# Fitting a nanobody to a DUF305 domain-containing protein

How does a binder hold on to a surface where small alanines sit among larger hydrophobic side chains and charged loop residues? This site on a bacterial DUF305 domain-containing protein poses that problem, since burying nonpolar surface is favorable but taking water away from polar groups has a cost.

Target sequence: MHFMAGMIGHHAQAIAMAGWAPTHGASQAVRVLCERIVVAQTDEIAMSQRWLREHGEYVPPADPRGHIMQGMDQPMLMPGMLTPAQMAQLDSARGTNFDRLFLTDMIQHHQGAITMVQQLLAVPGAAQDGPVFRFASDVNADQTTEINRMKLMLDNLKQGSSQ

Starting nanobody: QVQLQESGGGLVQAGGSLRLSCAASGHTSSSGSMGWFRQAPGKEREFVGAIWTILGATSYADSVKDRFTISRDNAKNTVYLEMNNLKPEDTAVYYCAADRAFRIELDKEEYYDYWGQGTQVTVSS

Folding the sequences together gives this model.
Amino acid sequence: MHFMAGMIGHHAQAIAMAGWAPTHGASQAVRVLCERIVVAQTDEIAMSQRWLREHGEYVPPADPRGHIMQGMDQPMLMPGMLTPAQMAQLDSARGTNFDRLFLTDMIQHHQGAITMVQQLLAVPGAAQDGPVFRFASDVNADQTTEINRMKLMLDNLKQGSSQ
Amino acid sequence: QVQLQESGGGLVQAGGSLRLSCAASGHTSSSGSMGWFRQAPGKEREFVGAIWTILGATSYADSVKDRFTISRDNAKNTVYLEMNNLKPEDTAVYYCAADRAFRIELDKEEYYDYWGQGTQVTVSS
């Protein structure tokens, strides 16, 4: 599995999850976060697809169900991705329950992307391509920052609901 | 609201090609989807294919996979259905549809709130 290809489906699911915020009663803070996720990860999908195209590699579609292998239409789940049941649970949630479940699930999802970066960098010589290394480093930094923000937001919700 | 207008239907010989267009006007959603359904005489309307607007990815019914291609022109707010290697069984009224909510599944007719009036495609044998 090529790291650049696996990120396309991974990011597509994050965009799908964030795309529910405007229609599922998300708080203002979660809606702003989701807008940022959509913009940033749309750009990263485009960069991944361009890199693969320029290198003559198979370019998987940005399918929110997962990674689509060449010649196949059945998705594979990447680390941290939600199962269909988990996606259905998130899609059914509204309001504060949507916020809580979204933050929980997106933290898991982001951690999966970081795991994929760690797996790439653990392979000797794997990040020799400058653009791939920069992309992986940016993903690691950006998603670590977003995880920390989401954990704080989730903690604030738990404190508010304990009364 | 959203209004959809299909064009490009007609009569074509088997093995031929045809390109349908669906122009959308009014308030559309970048988070939604646009798709194509078809209805042959005496049959229920069936899913042909659709595009997640924000992602640009497409999904197709098995019967048209590898023969039909959906694309979108963001500047014109138009979705296209390029149909190649047409068969007599592709004869139907083709409908454009739009869903303003984001959905993982694109093939559920009840998800689409806006529909065009349809365009006839007839494939002669």

All structures and binding outcomes here are computed, and none is measured. Numbering runs sequentially along each chain, without an antibody numbering scheme. Each candidate adds binder mutations to the best design so far.

## L55I/F102I

Q: Leu55 in the binder's CDR2 loop rests against target Ala12, Ile15, Ala62 and Pro64. Phe102 in CDR3 contacts target Ala16 and Trp20, and its backbone hydrogen-bonds to Trp20. How does a candidate with isoleucine at both positions fare?

A: It is predicted to fare far worse and is dropped. No reliable binding pose emerges. Isoleucine branches close to the backbone and may fit poorly at either position.

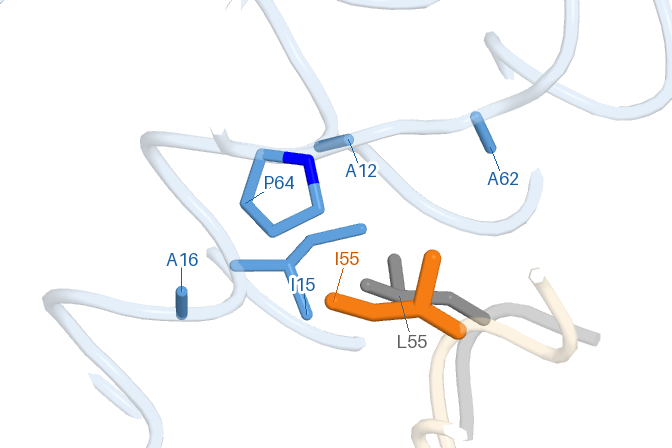
L55I is shown with the old side chain gray, the new one orange, and target Ala12, Ile15, Ala62 and Pro64 blue. In every panel, a dashed line is a polar contact in that particular model; the text counts only contacts that most of the models share.

## I54F

Q: Ile54 in CDR2 touches target Ile15 and Val38. Would phenylalanine strengthen the grip?

A: No, the predicted grip weakens, so Ile54 stays. The binder's placement becomes uncertain, perhaps because the ring is too bulky for this helical patch.

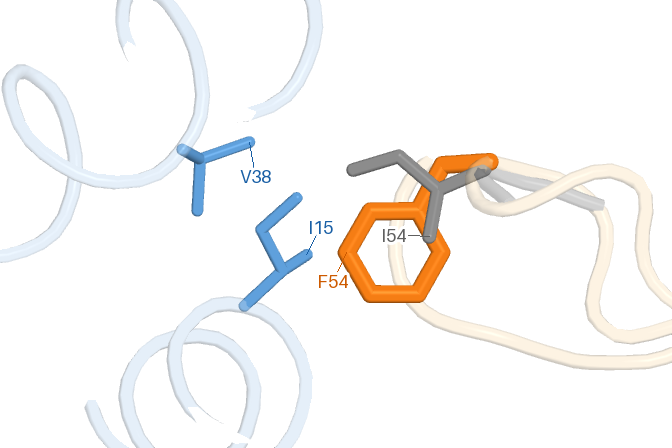
I54F is shown beside target Ile15 and Val38.

## S31N/T53L

Q: Ser31 in CDR1 grazes target Gly19, while Thr53 in CDR2 has no lasting target contact. Imagine asparagine and leucine in their places. How would affinity compare?

A: Predicted affinity is higher, and both mutations carry forward. Asn31 hydrogen-bonds to the backbone of target Gly19, while Leu53 finds no steady partner. Asparagine's longer reach is a plausible reason, though the two effects are not separated.

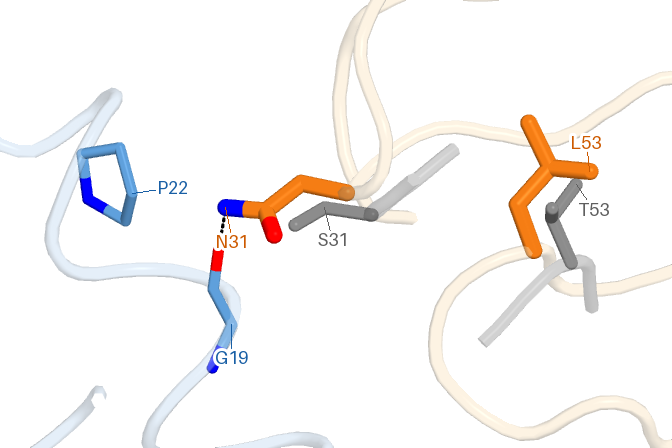
S31N/T53L is shown with target Gly19 and Pro22.

## W52F/L55M/F102L/I104V

Q: Trp52 in CDR2 lies against target Asp63, Pro64 and Arg65, and Ile104 in CDR3 against target Trp20, Pro64 and Arg65. Binder Leu55 and Phe102 cover the helix nearby. How does changing all four to other hydrophobic residues fare?

A: It fares far worse in the prediction and is discarded. No convincing complex forms, suggesting that size and shape matter as well as hydrophobicity.

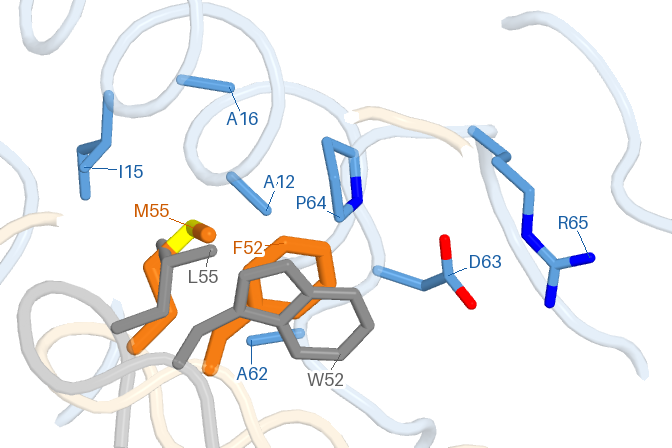
W52F/L55M is shown near target Ala12, Ile15, Asp63, Pro64 and Arg65.

## I54V/S59D/F102S/I104T

Q: Ser59 in CDR2 hydrogen-bonds to target Arg65. Binder Ile54 contacts target Ile15 and Val38, and binder Phe102 and Ile104 share target Trp20. Would these mutations tighten binding?

A: No, modelled binding is much weaker, and none is kept. There is no dependable pose. Aspartate could in principle pair with arginine, but shrinking three hydrophobic side chains and making two of them polar probably outweighs any benefit.

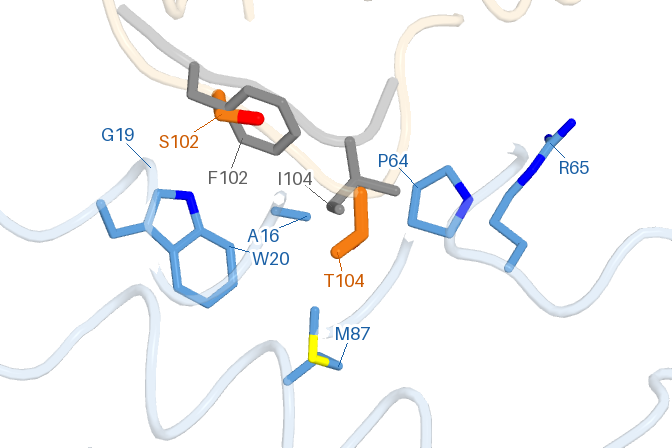
F102S/I104T is shown near target Ala16, Trp20, Pro64 and Arg65.

## L55G

Q: Binder Leu55 touches target Ala12, Ile15 and Pro64. If a candidate differs only by glycine here, how does its affinity compare?

A: Computed affinity is far lower, so leucine stays. The binder has no clear placement. Glycine removes the side chain and loosens the backbone, which suggests that leucine provides important packing, loop stability or both.

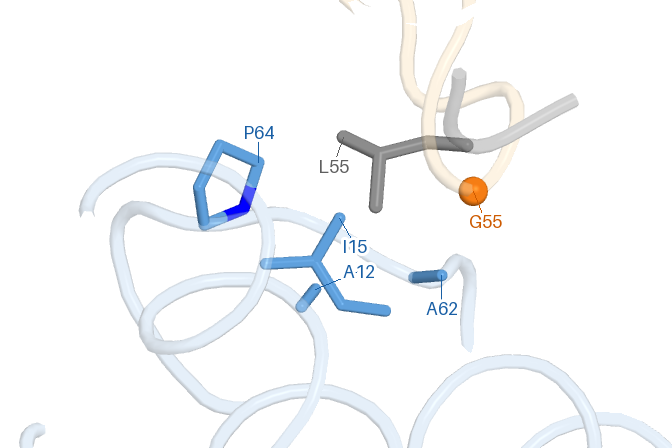
L55G is shown with target Ala12, Ile15, Ala62 and Pro64.

## N31V

Q: Binder Asn31 hydrogen-bonds to the backbone of target Gly19. How does valine fare there?

A: It is predicted to fare far worse, and Asn31 remains. The pose is unresolved. Valine's side chain cannot make that bond, but the starting serine manages without it, so a branched, nonpolar group may itself be unwelcome here.

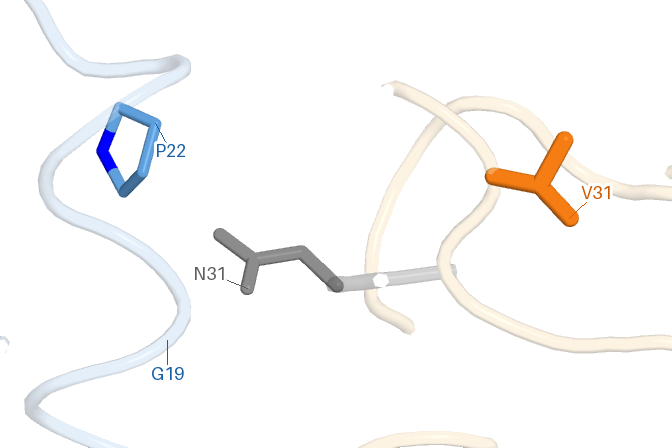
N31V is overlaid on the earlier design's pose, beside target Gly19 and Pro22.

## A57S

Q: Ala57 in CDR2 rests on target Ala62. Would serine strengthen the hold?

A: Yes, predicted binding strengthens, making this the best design so far. Ser57 keeps the contact and adds a hydrogen bond to the backbone of target Ala62. The small hydroxyl likely satisfies a polar group on this loop without crowding it.

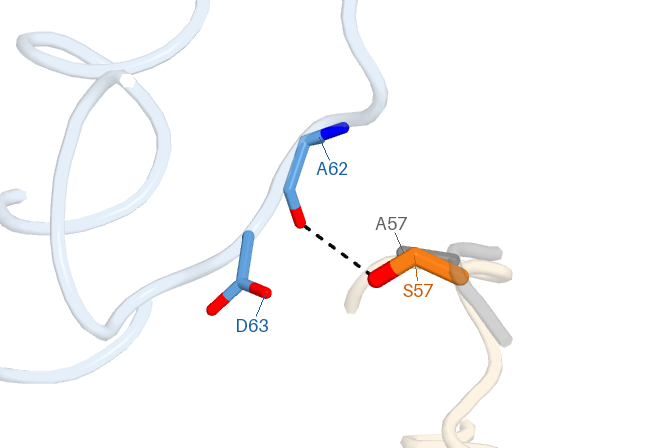
A57S is shown beside target Ala62 and Asp63.

## N31S/I54V/L55V/A101F

Q: Binder Asn31 bonds to target Gly19, binder Ile54 and Leu55 share target Ile15, and Ala101 in CDR3 brushes target Thr23. Imagine shortening the first three and enlarging the fourth. How would affinity compare?

A: Expected affinity is much lower, and the candidate is set aside. No trustworthy pose appears. The valines may fall short of the helix, though the other mutations could contribute too.

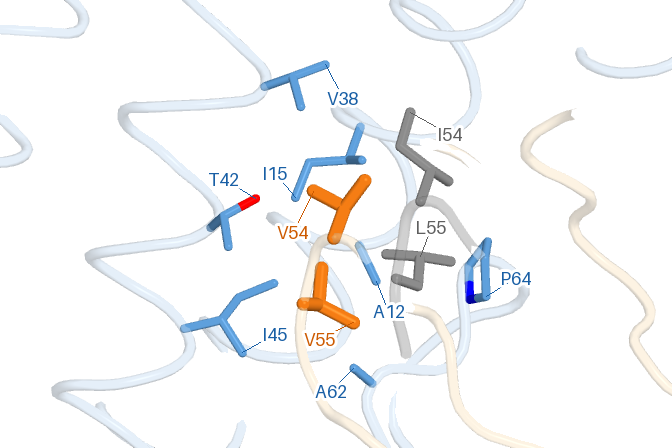
I54V/L55V is shown near target Ala12, Ile15, Val38 and Pro64.

## L55I/S59N/F102L/I104P

Q: Binder Leu55, Phe102 and Ile104 now all touch target Pro64, while binder Ser59 only skims target Arg65. How does this candidate fare against the best design so far?

A: Its predicted binding is far worse, so nothing carries forward. Its position on the target is uncertain. Three packing residues change shape together, and proline may also distort CDR3.

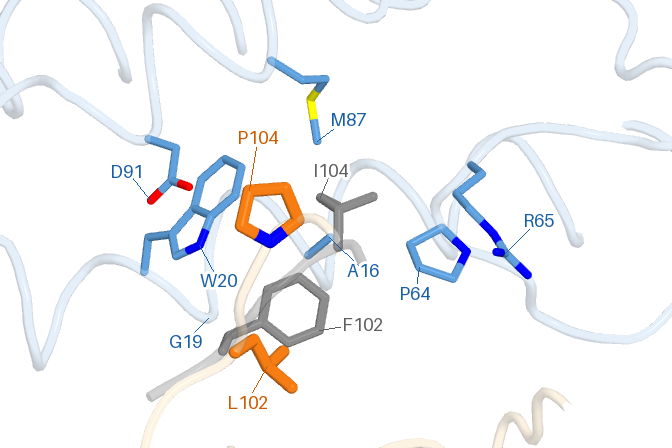
F102L/I104P is overlaid on the earlier design's pose, near target Ala16, Trp20, Pro64 and Met87.

## S30R/D99S/R100K

Q: Ser30 in CDR1 and Asp99 and Arg100 in CDR3 make no consistent target contact. Would mutating them strengthen the grip?

A: Yes, the modelled grip strengthens, and all three mutations are kept. Binder Lys100 just reaches target Thr23, and the other two still lack steady partners. These contacts do not explain the gain.

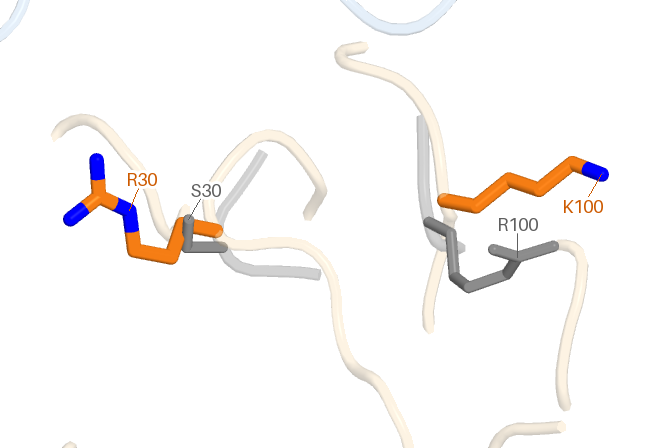
S30R/R100K is shown, with no target residue near enough to draw.

## N31D/L55I/S57A/F102P

Q: Binder Asn31, Ser57 and Phe102 hydrogen-bond to target Gly19, Ala62 and Trp20, respectively, and binder Leu55 sits against target Ala12, Ile15 and Pro64. With all four replaced, how would affinity compare?

A: Predicted affinity is far lower, and the candidate is dropped. It has no credible pose. Lost hydrogen bonds may contribute, since alanine lacks a hydroxyl, aspartate a side-chain donor and proline a backbone NH.

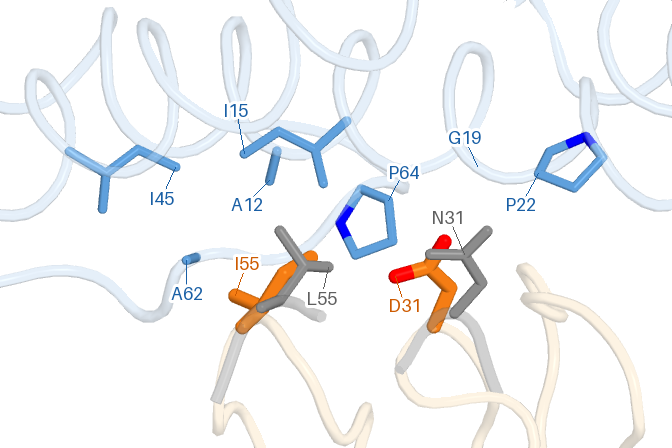
N31D/L55I is shown near target Ala12, Ile15, Gly19 and Pro64.

## N31V/S57T/A101L/I104Y

Q: Binder Asn31 and Ser57 bond to the target backbone, binder Ala101 contacts target Thr23, and binder Ile104 meets target Trp20, Pro64, Arg65 and Met87. How does this combination fare?

A: It fares worse in the prediction and is not kept. The binder sits differently, with its Thr57 contacting target Arg31 and hydrogen-bonding to target Glu35, and its Tyr104 against target Val32, Arg36 and Arg149. Binder Val31 and Leu101 have no steady partners. Together, the mutations probably spoil the original fit.

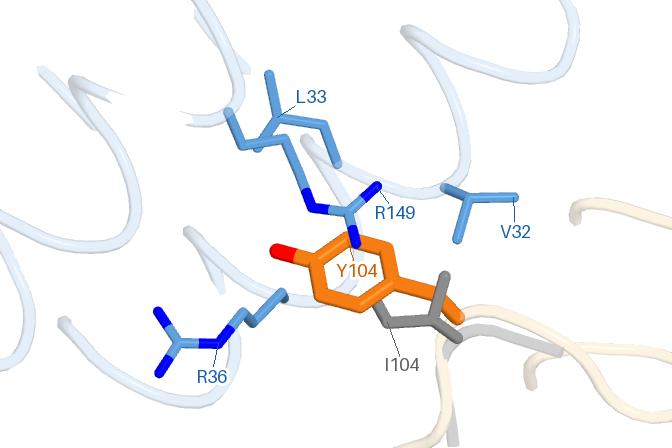
I104Y is shown near target Val32, Leu33, Arg36 and Arg149, with the earlier binder overlaid on this candidate's pose.

## L55Y/F102M/I104K

Q: Binder Leu55, Phe102 and Ile104 together cover target Ala12, Ile15, Ala16, Trp20, Pro64, Arg65 and Met87. Would tyrosine, methionine and lysine hold more tightly?

A: No, computed binding is much weaker, and the best design so far stands. No pose is well supported. Added bulk at 55, a lost ring at 102 and a charge at 104 could each disturb this largely nonpolar packing.

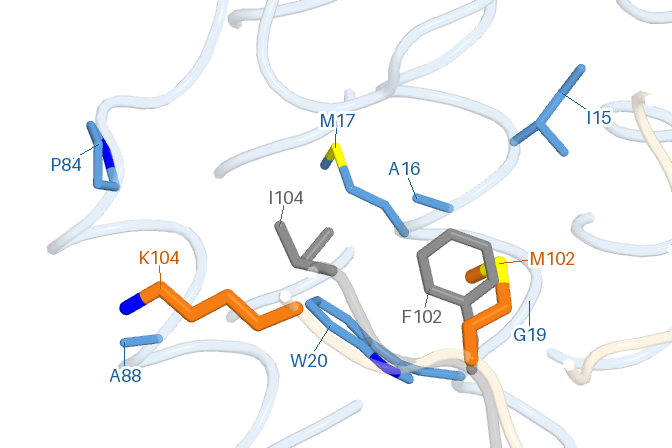
F102M/I104K is overlaid on the earlier design's pose, near target Ala16, Trp20, Pro84 and Ala88.

## S33T/E105F/K108R/E109P

Q: Glu105 in CDR3 forms a salt bridge with target Arg65. Ser33 in CDR1 and Lys108 and Glu109 in CDR3 have no lasting target contacts. Imagine all four mutated. How would affinity compare?

A: Predicted affinity is higher, and all four carry forward. Binder Phe105 trades the salt bridge for contact with target Pro84, while the other three remain without steady partners.

The pose also shifts. Binder Arg30 gains a salt bridge with target Glu35, and binder Asn31 bonds to the backbone of target Ala16. In CDR2, Trp52 gains target Ala12 and leaves target Asp63, Ile54 leaves target Val38, and Leu55 leaves target Pro64. The new packing and charge pair may explain the gain, but no single mutation can be credited.

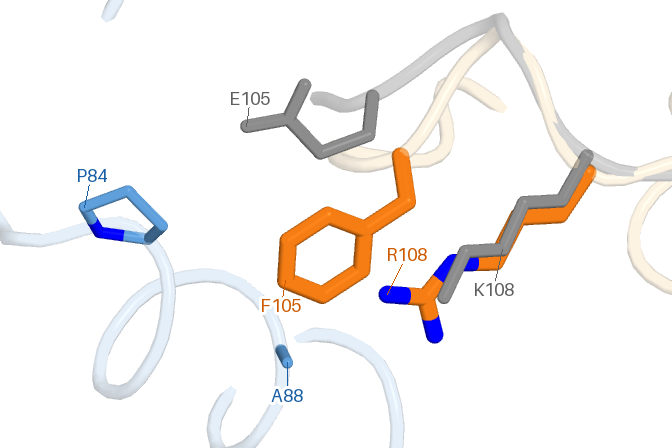
E105F/K108R is shown near target Pro84 and Ala88, with the earlier binder overlaid on this candidate's pose.

## S30R/S31N/S33T/T53L/A57S/D99S/R100K/E105F/K108R/E109P

The best design overall carries these ten mutations and is predicted to bind far better than the start, with a confidently modelled interface.

Final sequence: QVQLQESGGGLVQAGGSLRLSCAASGHTSRNGTMGWFRQAPGKEREFVGAIWLILGSTSYADSVKDRFTISRDNAKNTVYLEMNNLKPEDTAVYYCAASKAFRIFLDRPEYYDYWGQGTQVTVSS

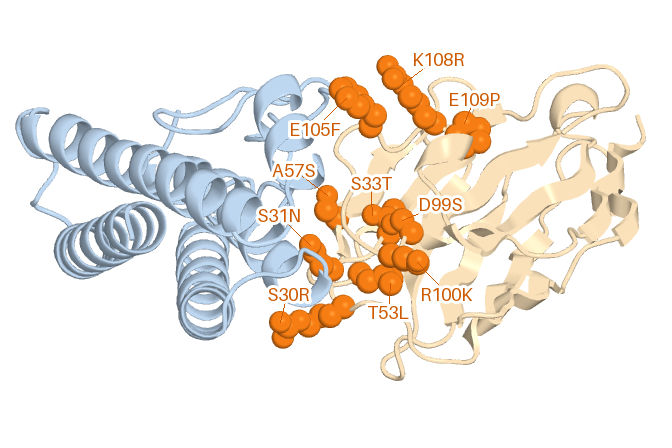
The whole final complex has the target in pale blue and the binder in pale orange, with side chains that differ from the start as orange spheres.

The predictions favor a binder with two closely fitted hydrophobic groups. In CDR2, aromatic Trp52 and aliphatic Ile54 and Leu55 gather around target Ile15. In CDR3, Phe102 covers target Ala16, Pro64 and Met87 while its backbone bonds to target Trp20, and Ile104 and Phe105 meet at target Pro84.

Around them, the predictions favor small polar side chains: asparagine at binder position 31 and serine at 57, although the serine's hydrogen bond is seen only before the pose shifts. Binder Arg30, Lys65 and Arg103 supply positive partners for target Glu35, Asp73 and Asp91, respectively. Like charges remain close between binder Asp62 and target Asp73, and between binder Arg103 and target Arg94, with untested effects.

The clearest binder changes to avoid, each disfavored on its own, are phenylalanine at 54, glycine at 55 and valine at 31. The predictions also disfavor replacing several of the central hydrophobic residues at once, even with similar side chains.